# Substitutions in a minibinder against YtsP

The target was the bacterial protein YtsP.

Target sequence: MKEDLLNRQLETLLANETNLIANLANASALLYHSLPEINWAGFYLYDEGKDELVLGPFQGNVACVRIQMGKGVCGNSFLEQKTLLIKDVSTFKGHIACDAASRSEIVIPLSKKGSRIGVLDIDSPKTARFKEEDRCRLERFAEILLKSC

Starting binder sequence: SIEEAAAQLRKAIVIGLVANRMAAGQTKRLVEASGSPKAPEWFREIREHRAAIHRLQEELFEIEPTDLKELRKLQEKVKARLARIAAFKARVQN

Structure prediction before any mutation:
Amino acid sequence: MKEDLLNRQLETLLANETNLIANLANASALLYHSLPEINWAGFYLYDEGKDELVLGPFQGNVACVRIQMGKGVCGNSFLEQKTLLIKDVSTFKGHIACDAASRSEIVIPLSKKGSRIGVLDIDSPKTARFKEEDRCRLERFAEILLKSC
Amino acid sequence: SIEEAAAQLRKAIVIGLVANRMAAGQTKRLVEASGSPKAPEWFREIREHRAAIHRLQEELFEIEPTDLKELRKLQEKVKARLARIAAFKARVQN
């Protein structure tokens, strides 16, 4: 695999910046404009006080603001602390249909030194858009992002 | 410092490359919606622009990280490409 130009560009954008919200905002925009065939890229952030995920920086159509633990792909990924790669959202039990155009989804949990920060969420209007190579690339993307924050 | 200036310039270049990809994508959607008999020609032009953007992305990471002179040259290439895409988009819209 070519050295990942997406991840190299992310490293460049994050250089000398440690503000989490700013870095998530730029990461969302980079993803949205770099990945073909997606319609949403962004973050949900864990609200400890209410024990739920709350919409963070993103690109795409308006979205659900709050996702309960264990609900939807995002809630399940966060609860399990595992990447979920969903080939067809219509087959995912408990899917929350925030955007009817979305057909596949990848959600990657964000944790740093045992602190659960939230999730990275990317949707596509195509089924099976995300493959194992995408999972590896995007998990690396999340690692780079968290090291800067 | 030279390191700080280079980091800011590299960020500006990445921002410009993303703007190029966005402009190319917007133009592609216009061509798809157009119904124009020129669409095959315009799709070829879009592919050429995307290839040029990709080469500029690669060039960024071939330049020594603190080589301000070469980074500035690349920034101008990125700006020039965006202007070309903007002109192309205007032709598609007219």

All structures and binding changes described here were computed, and none was checked by experiment.

Step 1. Glu58Asp was predicted to bind worse than the starting design. Glu58, on the binder's second helix, only grazed target Leu5, and aspartate did the same. The substitution kept the negative charge and shortened the side chain, but the contacts did not explain the loss. The starting design remained the incumbent.

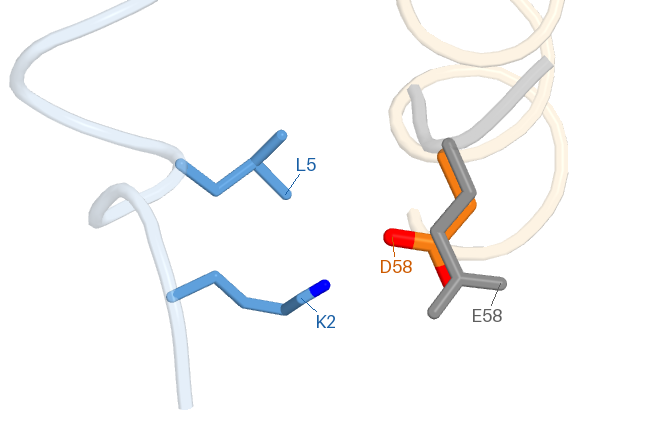
Glu58Asp near target Lys2 and Leu5, with the old side chain in gray, the new one in orange and target residues in blue. Each close-up shows one of several predicted models, with close polar atoms joined by dashes; some don't hold up in repeat predictions, and the text doesn't count them.

Step 2. Val18Tyr made predicted binding far worse and was dropped. Val18, on the binder's first helix, rested against target His33, whereas the tyrosine variant could not be placed on the target with confidence. A large aromatic ring may not have fitted the space that suited valine, though no reliable structure was available to show this.

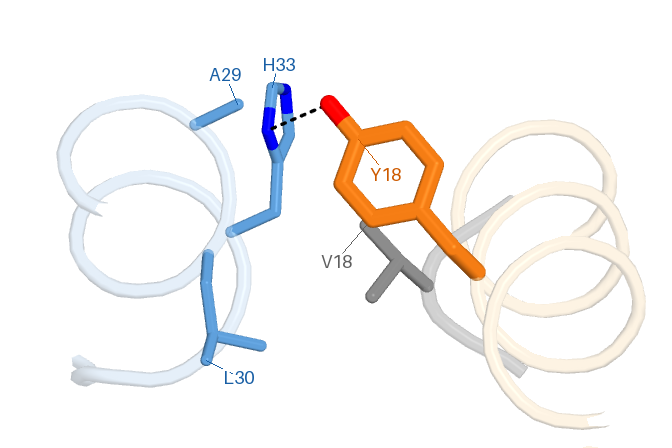
Val18Tyr with target Ala29, Leu30 and His33.

Step 3. With Arg21Asn, the design was predicted to bind better. Arg21, on the first helix, had hydrogen-bonded to the backbone of target His33 and Ser34 and leaned on Ser34. Asparagine only brushed His33, while elsewhere binder His54 came against target Leu5. The long, charged arginine may have cost more to hold in place than its hydrogen bonds returned. This variant became the incumbent.

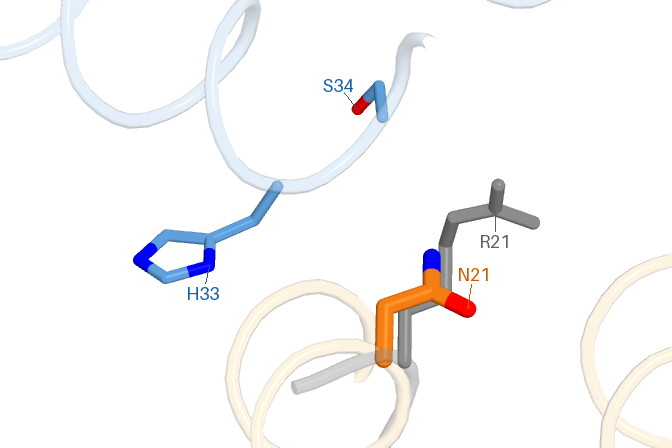
Arg21Asn beside target His33 and Ser34.

Step 4. Phe61Gln was predicted to bind far worse than the incumbent. From the second helix, Phe61 had covered target Leu5, Arg8 and Gln9. Glutamine kept Leu5 and Arg8 but lost Gln9, and binder Lys11 lost its contact with target Leu13. A flexible amide was probably a poor replacement for a broad nonpolar ring on this target helix, and Phe61 stayed.

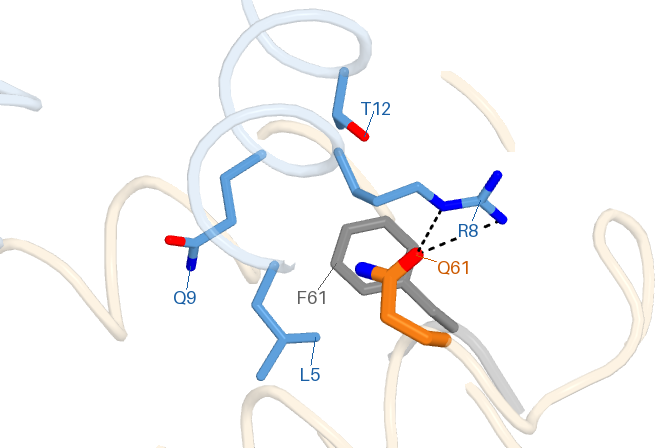
Phe61Gln with target Leu5, Arg8, Gln9 and Thr12.

Step 5. For Val14Leu, the prediction was far worse binding. In the incumbent, Val14 on the first helix sat against target Gln9 and Thr12. Leucine reached Leu13 as well, but binder Lys11 lost its packing against target Leu13 and Ala15, and binder Gln57 lost target Gln9. The extra bulk appeared to make room for itself at its neighbours' expense, so valine was retained.

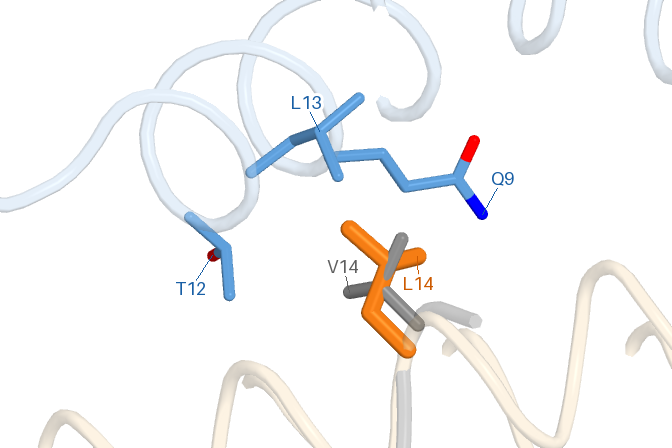
Val14Leu among target Gln9, Thr12 and Leu13.

Step 6. Lys11Val gave a design expected to bind worse, and it was set aside. Lys11, on the first helix, lay along target Leu13 and Ala15 and hydrogen-bonded to the backbone of Ala15, in a loop. Valine met only target Thr12. It had no side-chain donor for that bond and probably lacked the length to reach the loop.

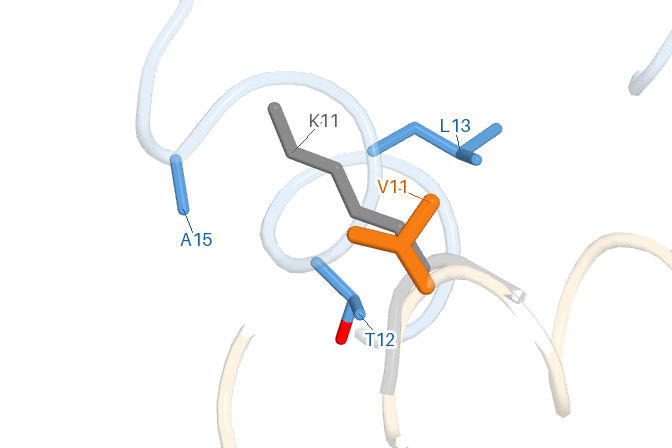
Lys11Val near target Thr12, Leu13 and Ala15.

Step 7. Lys11Ser was predicted to bind far worse than the incumbent. Serine gave up the lysine's packing and its bond to the target Ala15 backbone, making only glancing contact with Thr12 and Leu13. A hydroxyl on so short a side chain apparently could not stand in for the amine, and it offered less nonpolar surface than valine had. Lys11 stayed.

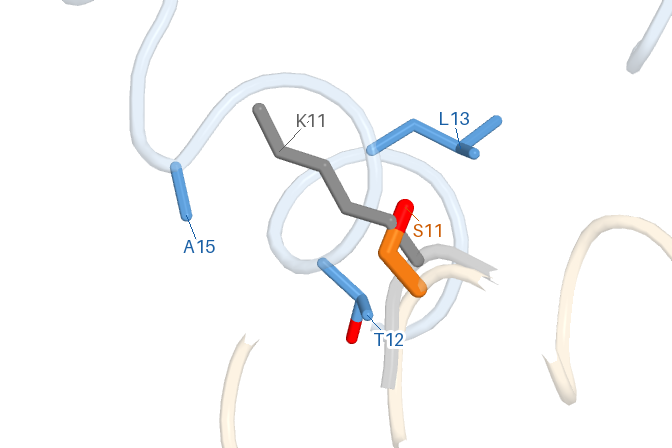
Lys11Ser near target Thr12, Leu13 and Ala15.

Step 8. Modelled binding was far worse with Gln57His. Gln57, on the second helix, had rested on target Gln9. Histidine kept that contact, added a hydrogen bond to Gln9 and reached target Leu5, but binder Val14 lost its hold on Gln9. The rigid ring may have disturbed a fit worth more than the added contacts. The incumbent was unchanged.

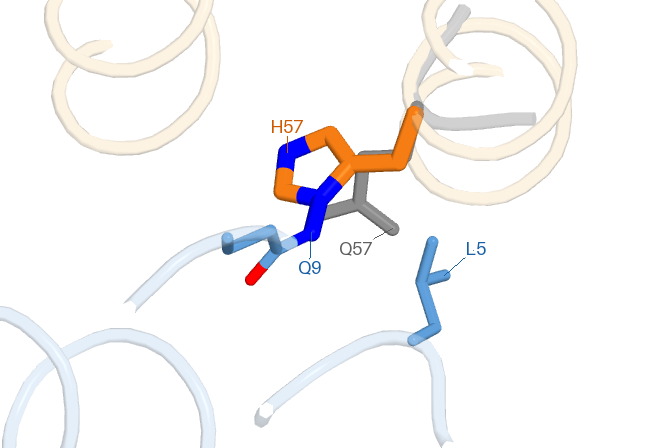
Gln57His beside target Leu5 and Gln9.

Step 9. Phe61Tyr was predicted to bind about as well as the incumbent. Tyrosine preserved the ring's contacts with target Leu5, Arg8 and Gln9 and added hydrogen bonds to Thr12 and to the backbone of Arg8 and Gln9. Binder Gln57 also bonded to target Gln9. These bonds may only have repaid the cost of taking polar groups out of water, and phenylalanine was kept.

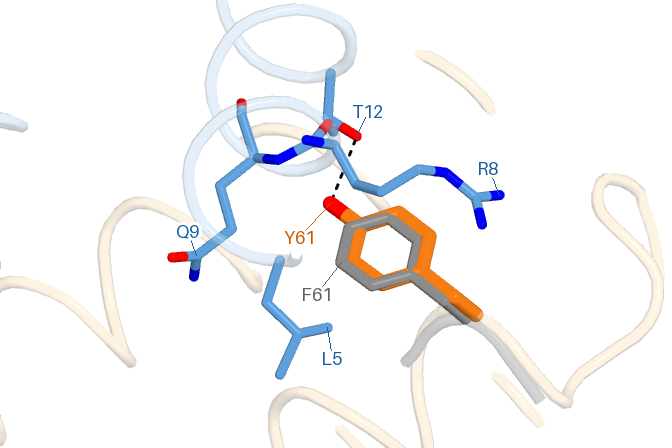
Phe61Tyr with target Leu5, Arg8, Gln9 and Thr12.

Step 10. Ala5Glu/Asn20Ala worsened predicted binding and was not carried forward. Neither of these first-helix positions made a lasting contact with the target before or after, although binder Glu58 settled against target Leu5. The contacts did not account for the loss, nor could it be assigned to either substitution alone.

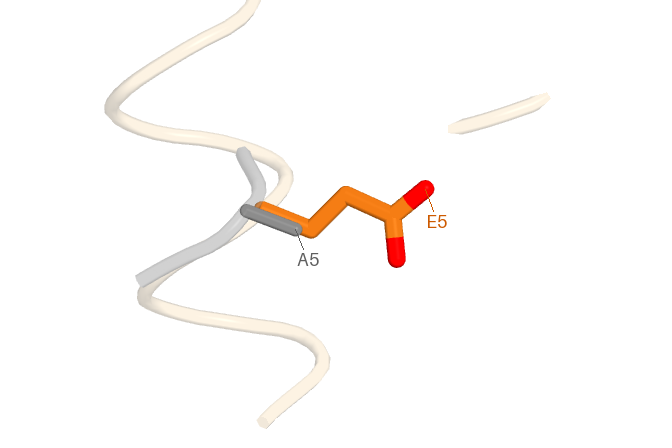
Ala5Glu, with no target residue near enough to be drawn.

Step 11. Glu58Arg left predicted binding essentially unchanged. Arginine lay against target Leu5, which glutamate had only skimmed. Since reversing the charge made little difference, the interface probably did not depend on an acid at this position. The incumbent kept Glu58.

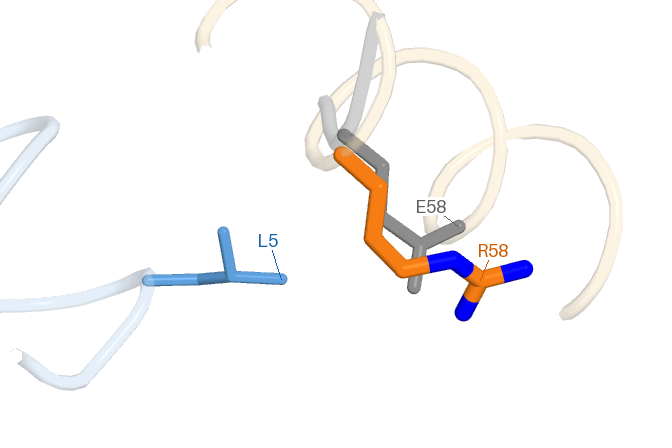
Glu58Arg beside target Leu5.

Step 12. Ala7Leu/His54Ile was predicted to bind better and became the incumbent. On the first helix, Ala7 had scarcely reached target Asn16, whereas leucine rested on both Ala15 and Asn16. On the second, isoleucine had less contact with target Leu5 than His54 had, but binder Gln57 and Glu58 closed onto that residue. Binder Lys11 traded target Leu13 for Thr12. Fuller coverage of the loop was a plausible cause, but neither substitution was tested alone.

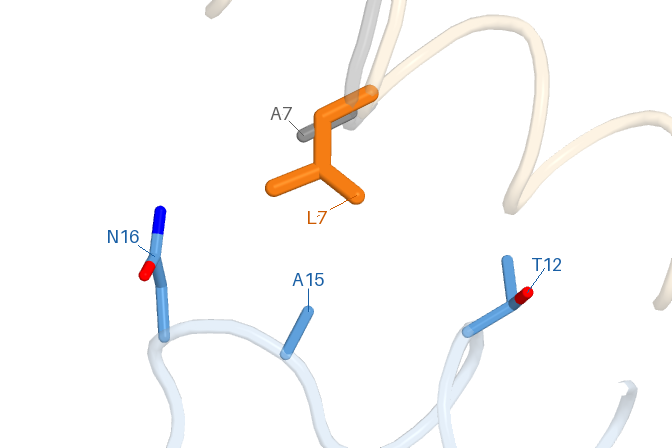
Ala7Leu near target Thr12, Ala15 and Asn16.

Step 13. With Arg10His/Lys11Arg, the design was expected to bind far worse. Binder position 10 only grazed target Thr12 with either side chain. Arg11 kept the hydrogen bond to the target Ala15 backbone but lost the lysine's close fit against Thr12 and Ala15. This suggested that charge and a hydrogen bond were not enough, although His10 may have shared the blame. Both substitutions were dropped.

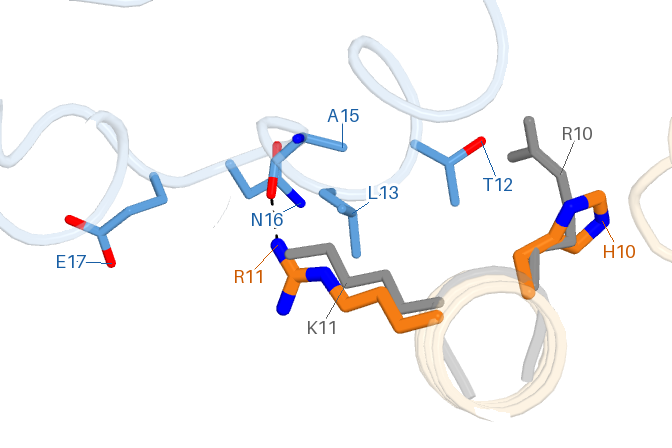
Arg10His/Lys11Arg with target Thr12, Leu13, Ala15, Asn16 and Glu17.

Step 14. Val14Thr/Phe61Asp was predicted to bind far worse, leaving the incumbent in place. Thr14 kept target Gln9 and Leu13 but lost Thr12, and Asp61 replaced the ring's packing with a salt bridge to target Arg8. Binder Val18 and Gln57 came away from target His33 and Gln9, respectively, and binder Lys28 lost its salt bridge to target Glu37. Making both nonpolar positions polar seemed to unsettle the wider interface, though their shares could not be separated.

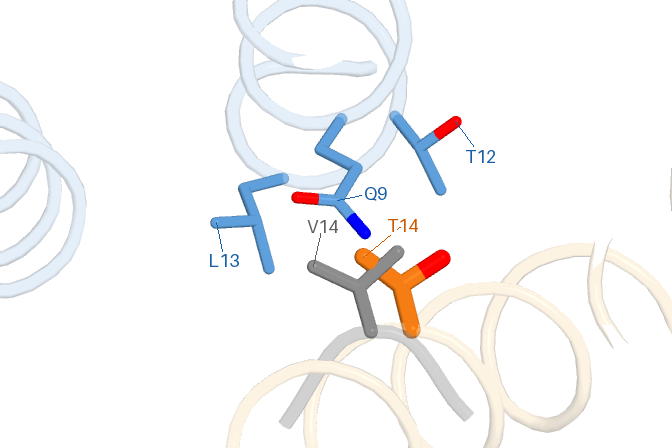
Val14Thr among target Gln9, Thr12 and Leu13.

Step 15. Met22Ala gave better predicted binding and was carried into the incumbent. Methionine and alanine both sat against target His33 from the first helix, so the contacts alone did not explain the gain. Alanine favors helices and has no flexible side chain to immobilize, which may have made the same contact less costly.

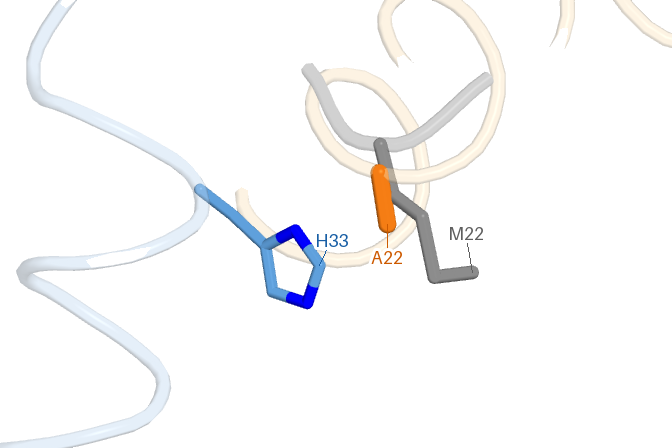
Met22Ala beside target His33.

Step 16. Val14His was computed to bind far worse and was discarded. Valine had nestled among target Gln9, Thr12 and Leu13, but no dependable bound arrangement emerged for the histidine variant. A ring both larger and more polar than valine probably did not suit this spot, in keeping with the apparent crowding by leucine.

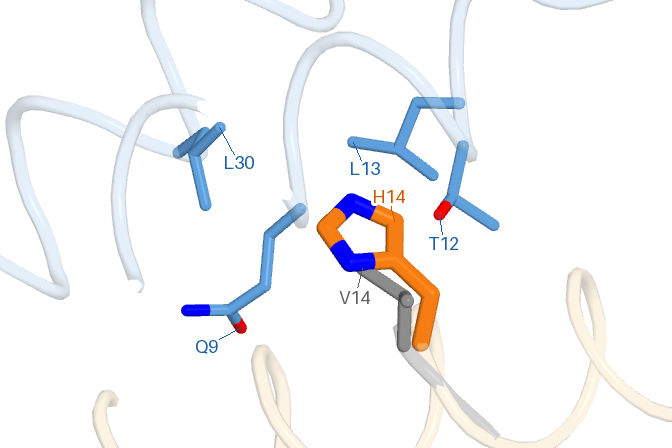
Val14His, overlaid on the earlier design's pose, with target Gln9, Thr12, Leu13 and Leu30.

Step 17. For Val14Asn, predicted binding was far worse. Asparagine kept the valine's contacts with target Gln9, Thr12 and Leu13 and hydrogen-bonded to both the side chain and backbone of Gln9. Binder Gln57 gained a bond to target Gln9 but lost Leu5. Burying an amide here probably cost more than the new bonds recovered, and the incumbent kept Val14.

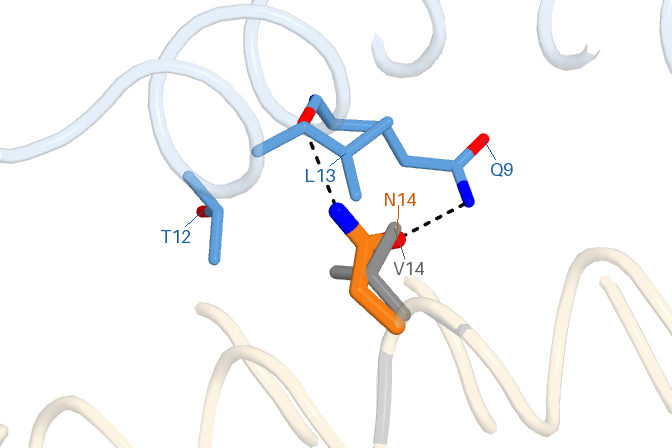
Val14Asn among target Gln9, Thr12 and Leu13.

The best design overall was the incumbent from step 15, carrying Ala7Leu/Arg21Asn/Met22Ala/His54Ile. It was predicted to bind far better than the starting design, and its interface was modelled with confidence.

Final binder sequence: SIEEAALQLRKAIVIGLVANNAAAGQTKRLVEASGSPKAPEWFREIREHRAAIIRLQEELFEIEPTDLKELRKLQEKVKARLARIAAFKARVQN

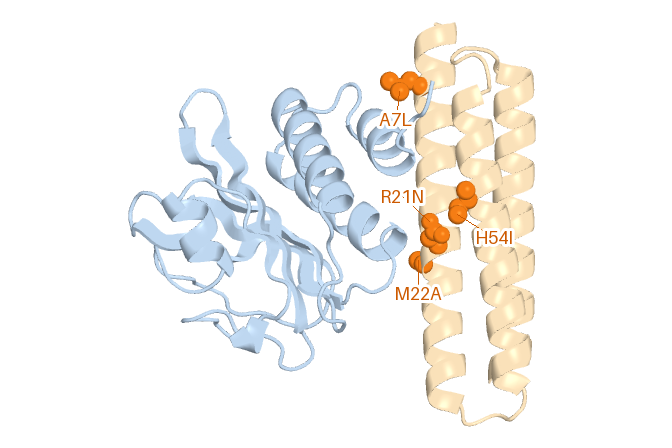
The whole final complex, with the target in pale blue, the binder in pale orange and the side chains that differ from the start as orange spheres.

The predictions favored a binder that fitted closely along the target helix from Leu5 to Leu13 and reached the adjoining loop. Binder position 14 called for a small nonpolar side chain, and every variant that replaced valine with something larger or more polar fared far worse. Position 61 called for an aromatic ring over target Leu5, Arg8 and Gln9, with phenylalanine and tyrosine about equal. Lysine suited position 11, apparently because it combined packing along its length with a bond to the target Ala15 backbone. Glutamine was strongly preferred to histidine at position 57.

Around target His33, the predictions favored compact side chains, with binder Val18, Asn21 and Ala22 all resting against it in the final model. Binder Leu7, at the target loop, and Ile54 were supported only as a pair. Binder position 58 accepted glutamate or arginine but did worse with aspartate, and binder Lys28, which formed a salt bridge with target Glu37, was never varied. The changes to avoid were added bulk at binder positions 14 and 18, a shorter side chain at 11 and loss of the ring at 61. Extra hydrogen bonds were a poor guide, since those added at positions 14, 57 and 61 never improved predicted binding.